# Reshaping a minibinder against a PadR regulator

A tyrosine on one of the target's helices lay at the heart of the binding site, with a phenylalanine, a tryptophan and several basic side chains around it. The target was a PadR-family transcription regulator from Actinomycetes, and the binder was a three-helix miniprotein of 63 residues.

Target sequence: MRRRPDTLLHIEVSILAAGVDLRREGATTFYGFSIAKEIREREGARRLTAHGTLYKALDRMERAGLLASCWEDPLVAARERRPRRRLYEVTSAGEQALAKAQAERPRSTPRPAEGLAGL

Starting binder: DKEERKEEYREDGQYLVSELSGRKLSRRKKIALIIAGEILEQTDDEEAMLAALDILFDIYFNN

Predicted starting complex, target first:
């Protein structure tokens, strides 16, 4: 029986990958709804049928140091006439965990130009 | 911690309820919206709150 990586669940990999992509698009932070939307756009509508596990993953990942979070400035939320948001960002540890999880997948051909630690 | 997580669920839930209240929804979805909103406001049970959020997300993404 093949084992899954014990340290990251599929949802956790999805959160990290989506969070990194959002940062590259200019969004330095995300919150529960925005990361769910990004995951659906990246991986299809069926990936997040159990959205309750998303929030559990966010909590677990923050406790593990893969994400950091803080409350949005309440003045921003008040000006937009909406509730405040819990804002998350991917930490350096989260980026490293993502890279490790991606490197553990079976690979066949194109070696990216990234150097392996060969030299 | 736990209380901040529950507050996060309520705040995100309030946002979704507000967004969905302005949409045309079937009667079934309107009832589900009301029930999920009530659960988020009135229960202190984390699993129930997460289930309510799941309902709200489902309405949002499948409307």

Binder helices 1 and 3 met over that tyrosine, Tyr55. Each step applied mutations to the best design so far, always on the binder. All structures and outcomes came from computation, and none from experiment.

## Step 1: glutamine 14 to serine, glutamate 38 to lysine

Predicted affinity held steady, and neither mutation was kept. Gln14 on helix 1 had rested against target Pro83, which serine hardly reached, so that contact seemed dispensable. Position 38, on helix 2, made no lasting contact either way.

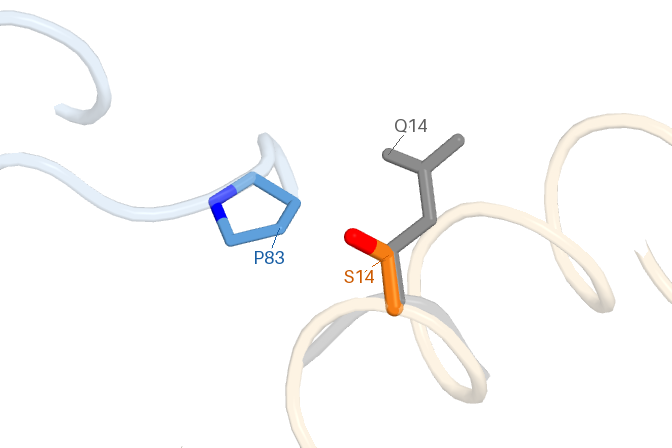
Glutamine 14 to serine beside target Pro83, with the old side chain gray, the new one orange and target residues blue. Only one of the repeated predictions is pictured each time, with dashes for its possible hydrogen bonds; a bond that most other predictions lack is treated as absent in the text.

## Step 2: arginine 5 to methionine, leucine 50 to methionine

With this pair, predicted affinity fell sharply. Arg5 on helix 1, though close to the like charge of target Arg86, had formed salt bridges with Asp59 and Glu62 and a hydrogen bond to Tyr88. Methionine offered only packing, against target Tyr55 and Asp59. On helix 3, Met50 retained leucine's contacts with target Gly52 and Lys56 but lost Tyr55. Either loss could have been responsible.

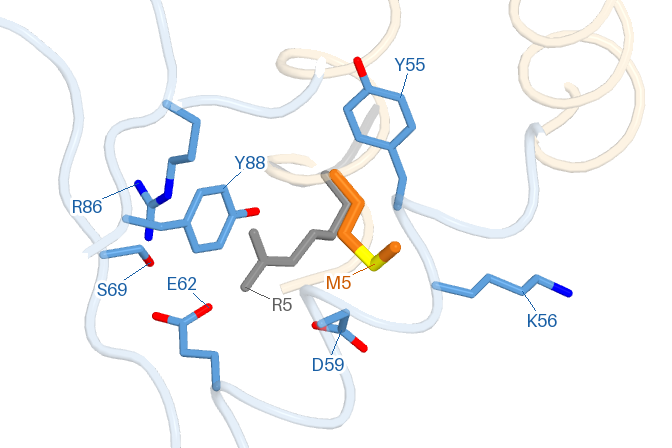
Arginine 5 to methionine among target Tyr55, Asp59, Glu62, Arg86 and Tyr88.

## Step 3: aspartate 12 to leucine, leucine 53 to asparagine, phenylalanine 57 to valine

Predicted affinity fell steeply, and the binder could not be placed reliably. All three original residues had touched target Tyr55: Asp12 hydrogen-bonded to it from helix 1, while Leu53 and Phe57 covered it from helix 3. Stripping both a polar partner and nonpolar cover from the ring was probably too much.

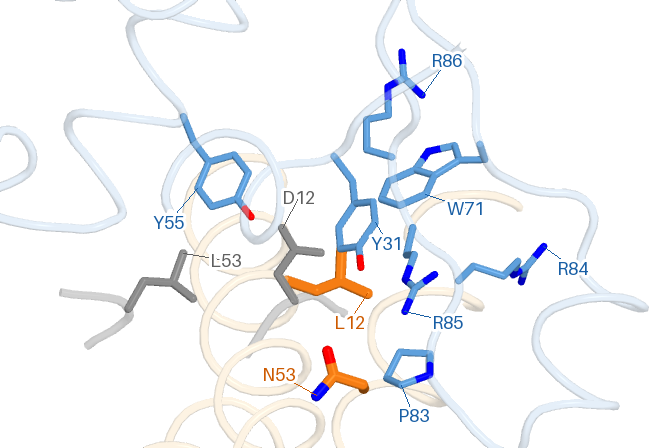
Aspartate 12 to leucine and leucine 53 to asparagine, with target Tyr31, Tyr55, Trp71 and Pro83 through Arg86.

## Step 4: tyrosine 15 to glutamate, leucine 16 to isoleucine, aspartate 54 to glycine

Predicted affinity rose, and all three mutations were carried forward. On helix 1, Tyr15 had touched only target Pro83. Glutamate added a salt bridge to Arg85, a hydrogen bond to Tyr31 and packing against Tyr31 and Phe33. Ile16 stayed on target Phe33, while Gly54 on helix 3 largely gave up aspartate's hold on target Ala50 and His51. An acid beside the target's arginine-rich loop was a plausible source of the gain, but it was never tested alone.

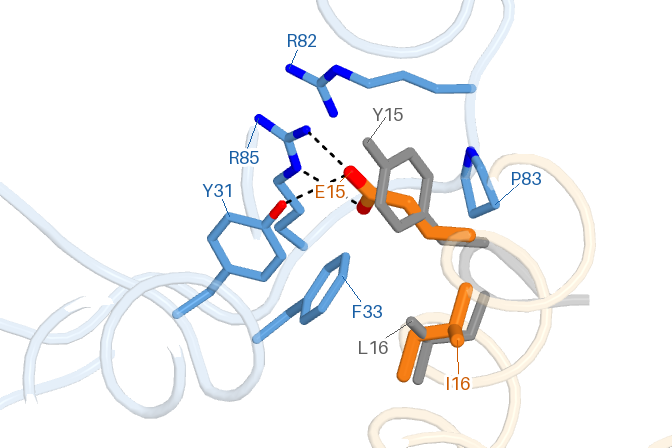
Tyrosine 15 to glutamate and leucine 16 to isoleucine near target Tyr31, Phe33, Pro83 and Arg85.

## Step 5: phenylalanine 57 to methionine

This mutation left predicted affinity about the same and was set aside. Methionine kept target Tyr55 and exchanged Phe33 and Ala36 for His51. Elsewhere, binder Glu11 lost its salt bridge to target Arg84, so gains and losses may have cancelled.

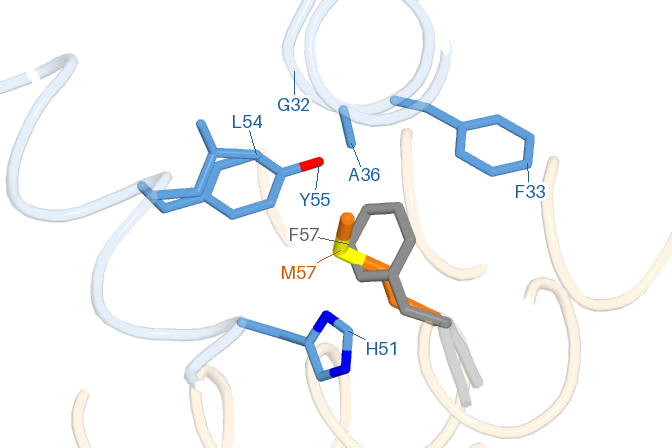
Phenylalanine 57 to methionine among target Phe33, Ala36, His51 and Tyr55.

## Step 6: glutamate 7 to methionine, glutamate 11 to alanine

A rise in predicted affinity made this helix 1 variant the best design so far. Met7 lay against target Trp71 as glutamate had, presumably suiting the indole better. Ala11 kept target Pro83 but surrendered Trp71 and the Arg84 salt bridge. Meanwhile, binder Asp12 gained a hydrogen bond to the backbone of target Phe33, and binder Glu19 paired with target Lys37, suggesting that the helix had settled differently.

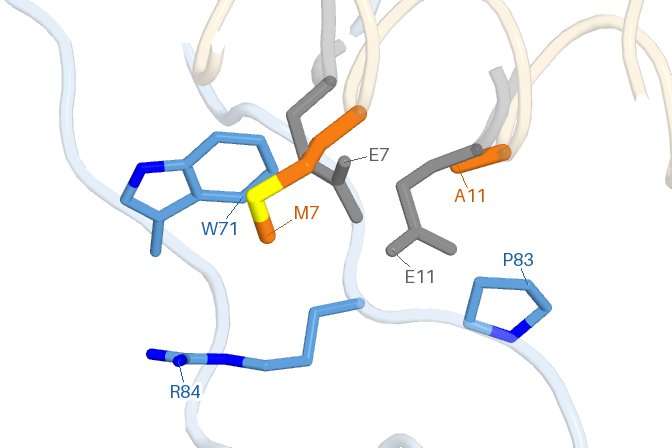
Glutamate 7 to methionine and glutamate 11 to alanine beside target Trp71, Pro83 and Arg84.

## Step 7: aspartate 12 to leucine, phenylalanine 61 to tyrosine

The fall in predicted affinity was large, and no dependable binding arrangement emerged. Leucine could not supply Asp12's hydrogen bonds to target Tyr55 and the Phe33 backbone. Tyrosine added a hydroxyl to a helix 3 ring that had lain against target Ala36, Lys37 and Arg40. Leu12, shared with step 3, was the likelier cause, though it was not isolated.

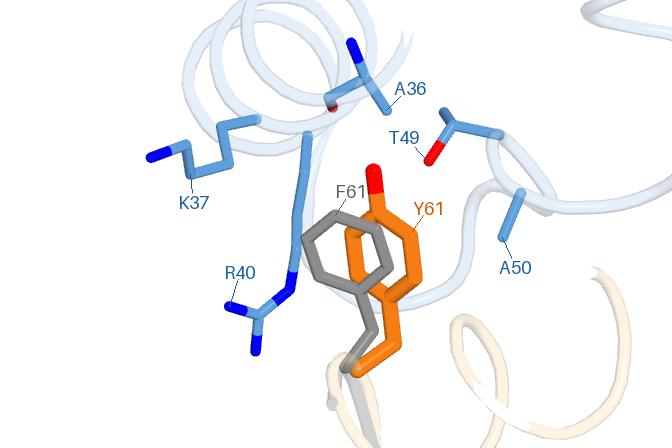
Phenylalanine 61 to tyrosine, overlaid on the earlier design's pose, near target Ala36, Lys37 and Arg40.

## Step 8: glutamate 8 to arginine, aspartate 12 to serine

Again, predicted affinity fell far. Glu8 on helix 1 had hydrogen-bonded to target Tyr88. Arginine lost that bond and, although it paired with target Glu62, brought positive charge close to Arg86. Ser12 still touched target Tyr55 but made neither of aspartate's hydrogen bonds, and binder Glu15 lost its bond to target Tyr31. At least one of the replaced acids appeared important.

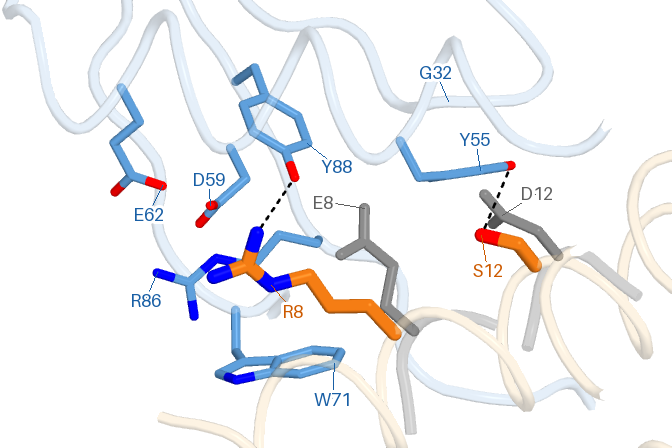
Glutamate 8 to arginine and aspartate 12 to serine among target Tyr55, Glu62, Trp71, Arg86 and Tyr88.

## Step 9: phenylalanine 57 to methionine

On a binder now carrying Met7 and Ala11, predicted affinity rose, and the mutation was kept. Met57 again contacted target His51 and Tyr55, but this time binder Phe61 also reached target Phe33 and His51. The flexible methionine may have made room for that ring, and there was no longer a Glu11 salt bridge to lose.

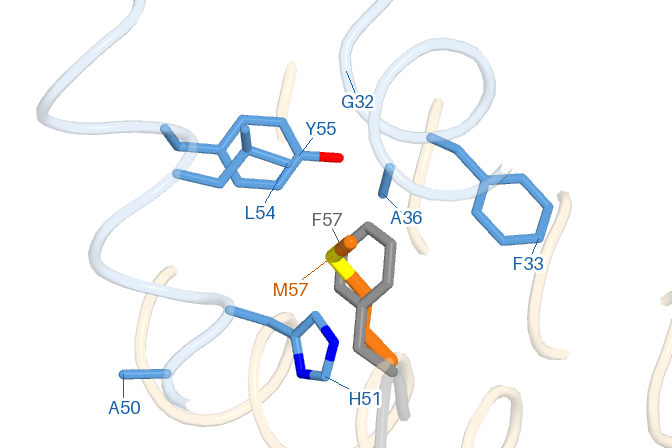
Phenylalanine 57 to methionine with target Phe33, Ala36, Ala50, His51 and Tyr55.

## Step 10: isoleucine 31 to alanine

Predicted affinity scarcely moved, so the binder retained Ile31. Neither side chain engaged the target from this helix 2 position.

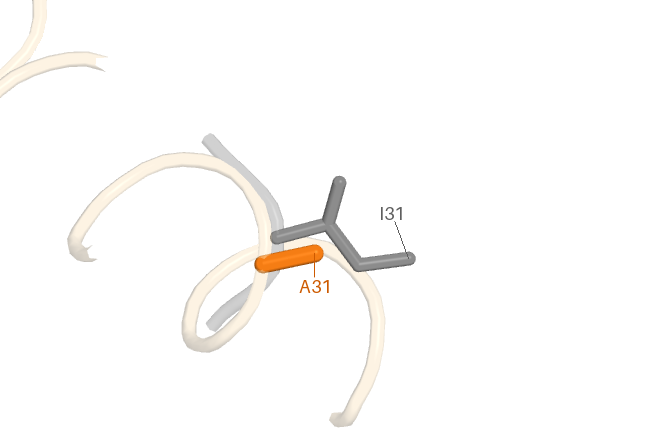
Isoleucine 31 to alanine, with no target residue near enough to show.

## Step 11: glutamate 19 to leucine, aspartate 44 to glutamate, glutamate 47 to aspartate

Here predicted affinity fell. Leu19 on helix 1 preserved the contact with target Phe33, and loop position 44 stayed off the interface. The shorter Asp47 on helix 3 lost the salt bridge to target Lys56, and binder Glu4 lost a hydrogen bond to target Trp71. This step alone could not apportion the cost.

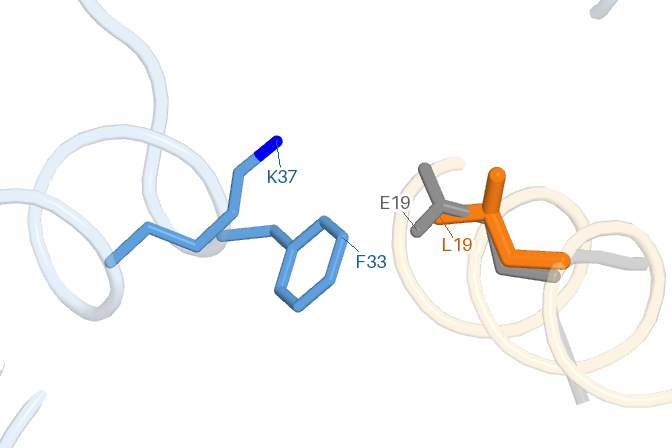
Glutamate 19 to leucine beside target Phe33 and Lys37.

## Step 12: glutamate 19 to leucine, glutamate 38 to lysine

No clear change in predicted affinity followed, and the pair was dropped. Leucine leaned on target Phe33 much as glutamate had, while Lys38 found no steady partner.

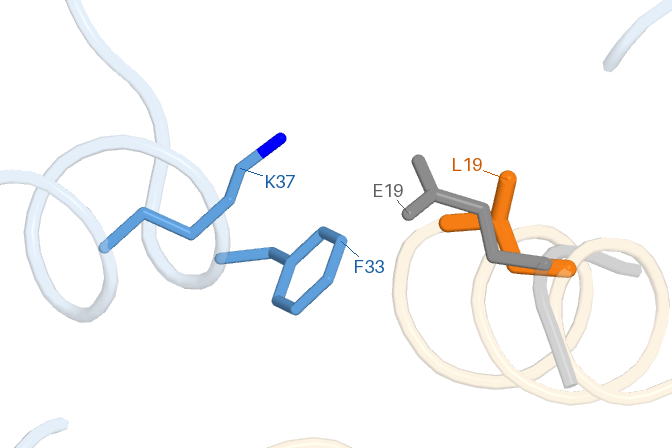
Glutamate 19 to leucine, shown with target Phe33 and Lys37.

## Step 13: glutamate 19 to leucine, threonine 43 to serine, aspartate 58 to serine

The best design so far stood, as predicted affinity stayed level. Leu19 again met target Phe33, and loop position 43 remained out of contact. Ser58 on helix 3 lost aspartate's hydrogen bond to target His51, a loss either minor or offset by binder Arg5 regaining its salt bridge to target Asp59.

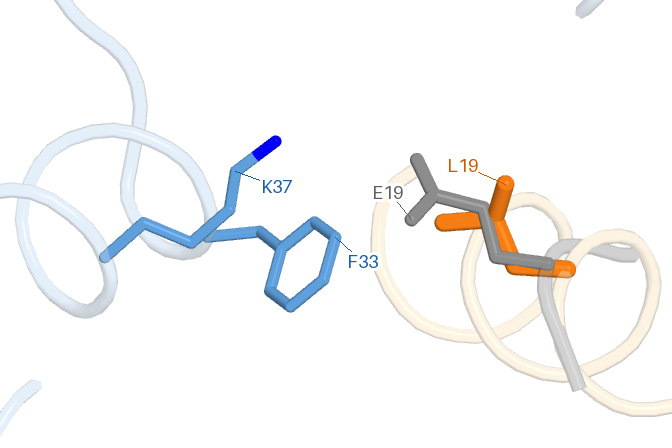
Target Phe33 and Lys37 around glutamate 19 to leucine.

## Step 14: aspartate 1 to serine, arginine 27 to lysine

Predicted affinity was essentially unchanged, and neither mutation was adopted. These positions, at the binder's N-terminus and on helix 2, had no stable target contact before or after.

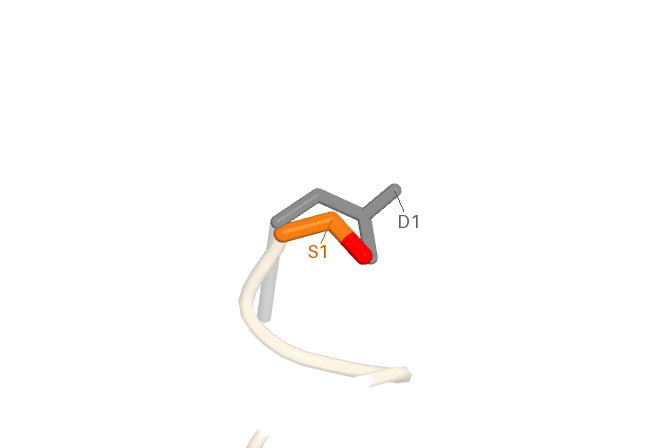
Aspartate 1 to serine, with no target residue within drawing range.

## Step 15: glutamate 47 to aspartate

Alone, this mutation left predicted affinity flat and was not kept. The salt bridge to target Lys56 disappeared at no evident cost. Since Leu19 had also been tolerated, the fall in step 11 probably reflected Glu44 or the combination, for reasons the contacts did not settle.

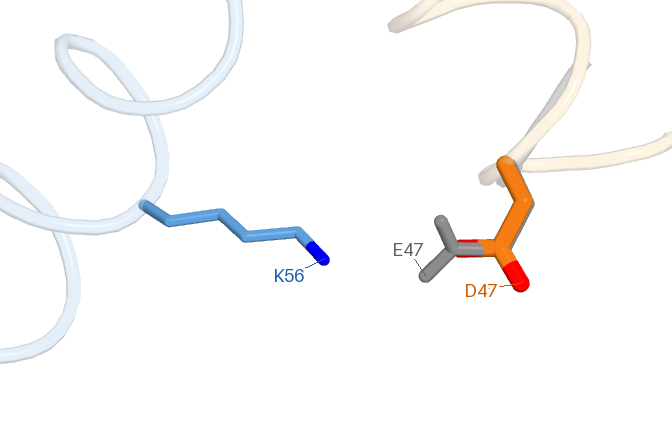
Glutamate 47 to aspartate near target Lys56.

## Step 16: alanine 11 to leucine, glutamate 47 to isoleucine, leucine 50 to lysine

These mutations brought a large fall in predicted affinity. Lys50 abandoned leucine's seat on target Gly52, Tyr55 and Lys56, and Ile47 lost the apparently expendable salt bridge. Leu11 met target Arg82 and Arg85 instead of Pro83, while binder Glu4 and Met7 lost contacts with target Trp71. Bulk at position 11 may have displaced helix 1, compounding the lost packing at 50.

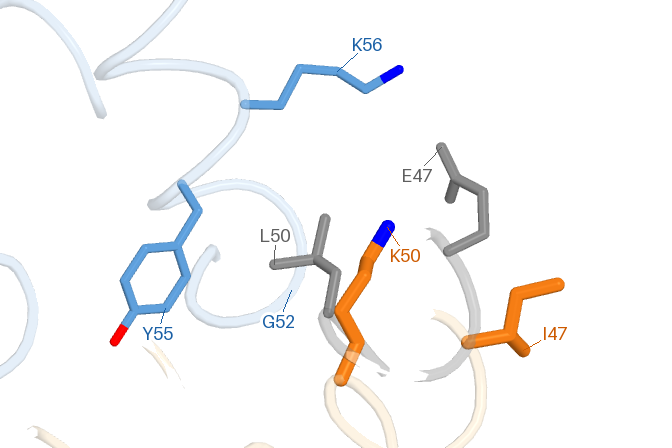
Leucine 50 to lysine and glutamate 47 to isoleucine near target Gly52, Tyr55 and Lys56.

## The mutations carried forward

The best design overall came from step 9, with a confidently modelled interface and predicted affinity far above the start. It carried Met7, Ala11, Glu15, Ile16, Gly54 and Met57.

Final binder: DKEERKMEYRADGQEIVSELSGRKLSRRKKIALIIAGEILEQTDDEEAMLAALGILMDIYFNN

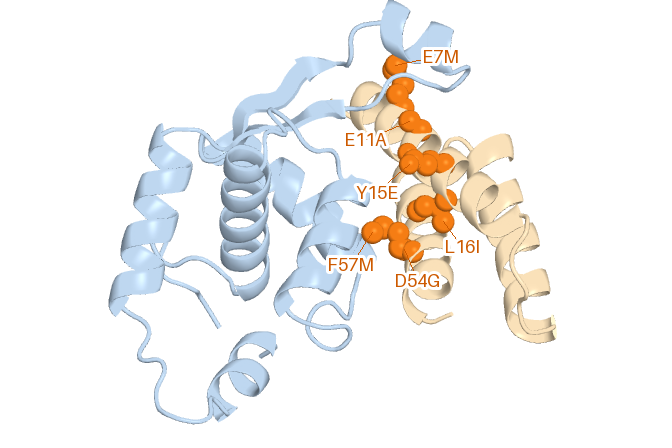
The final complex, with the target pale blue, the binder pale orange and side chains that differ from the start as orange spheres.

## What this target wanted

On binder helix 1, the predictions favored acids with specific target partners: Glu8 for Tyr88, Asp12 for Tyr55 and the Phe33 backbone, and Glu15 for Tyr31 and Arg85. They also favored nonpolar Met7 against target Trp71, together with a small residue at 11. On helix 3, they favored hydrophobic Leu50, Leu53 and Met57 around target Tyr55, with Phe61 reaching target Phe33 and His51, although methionine's advantage at 57 depended on the surrounding sequence.

Binder positions 14, 19, 47 and 58 and the tested sites on helix 2 tolerated change without predicted gain. Judging from combined mutations, the things to avoid were replacing Asp12 or Leu50, removing the charge at 5, enlarging residue 11 and placing positive charge beside target Arg86.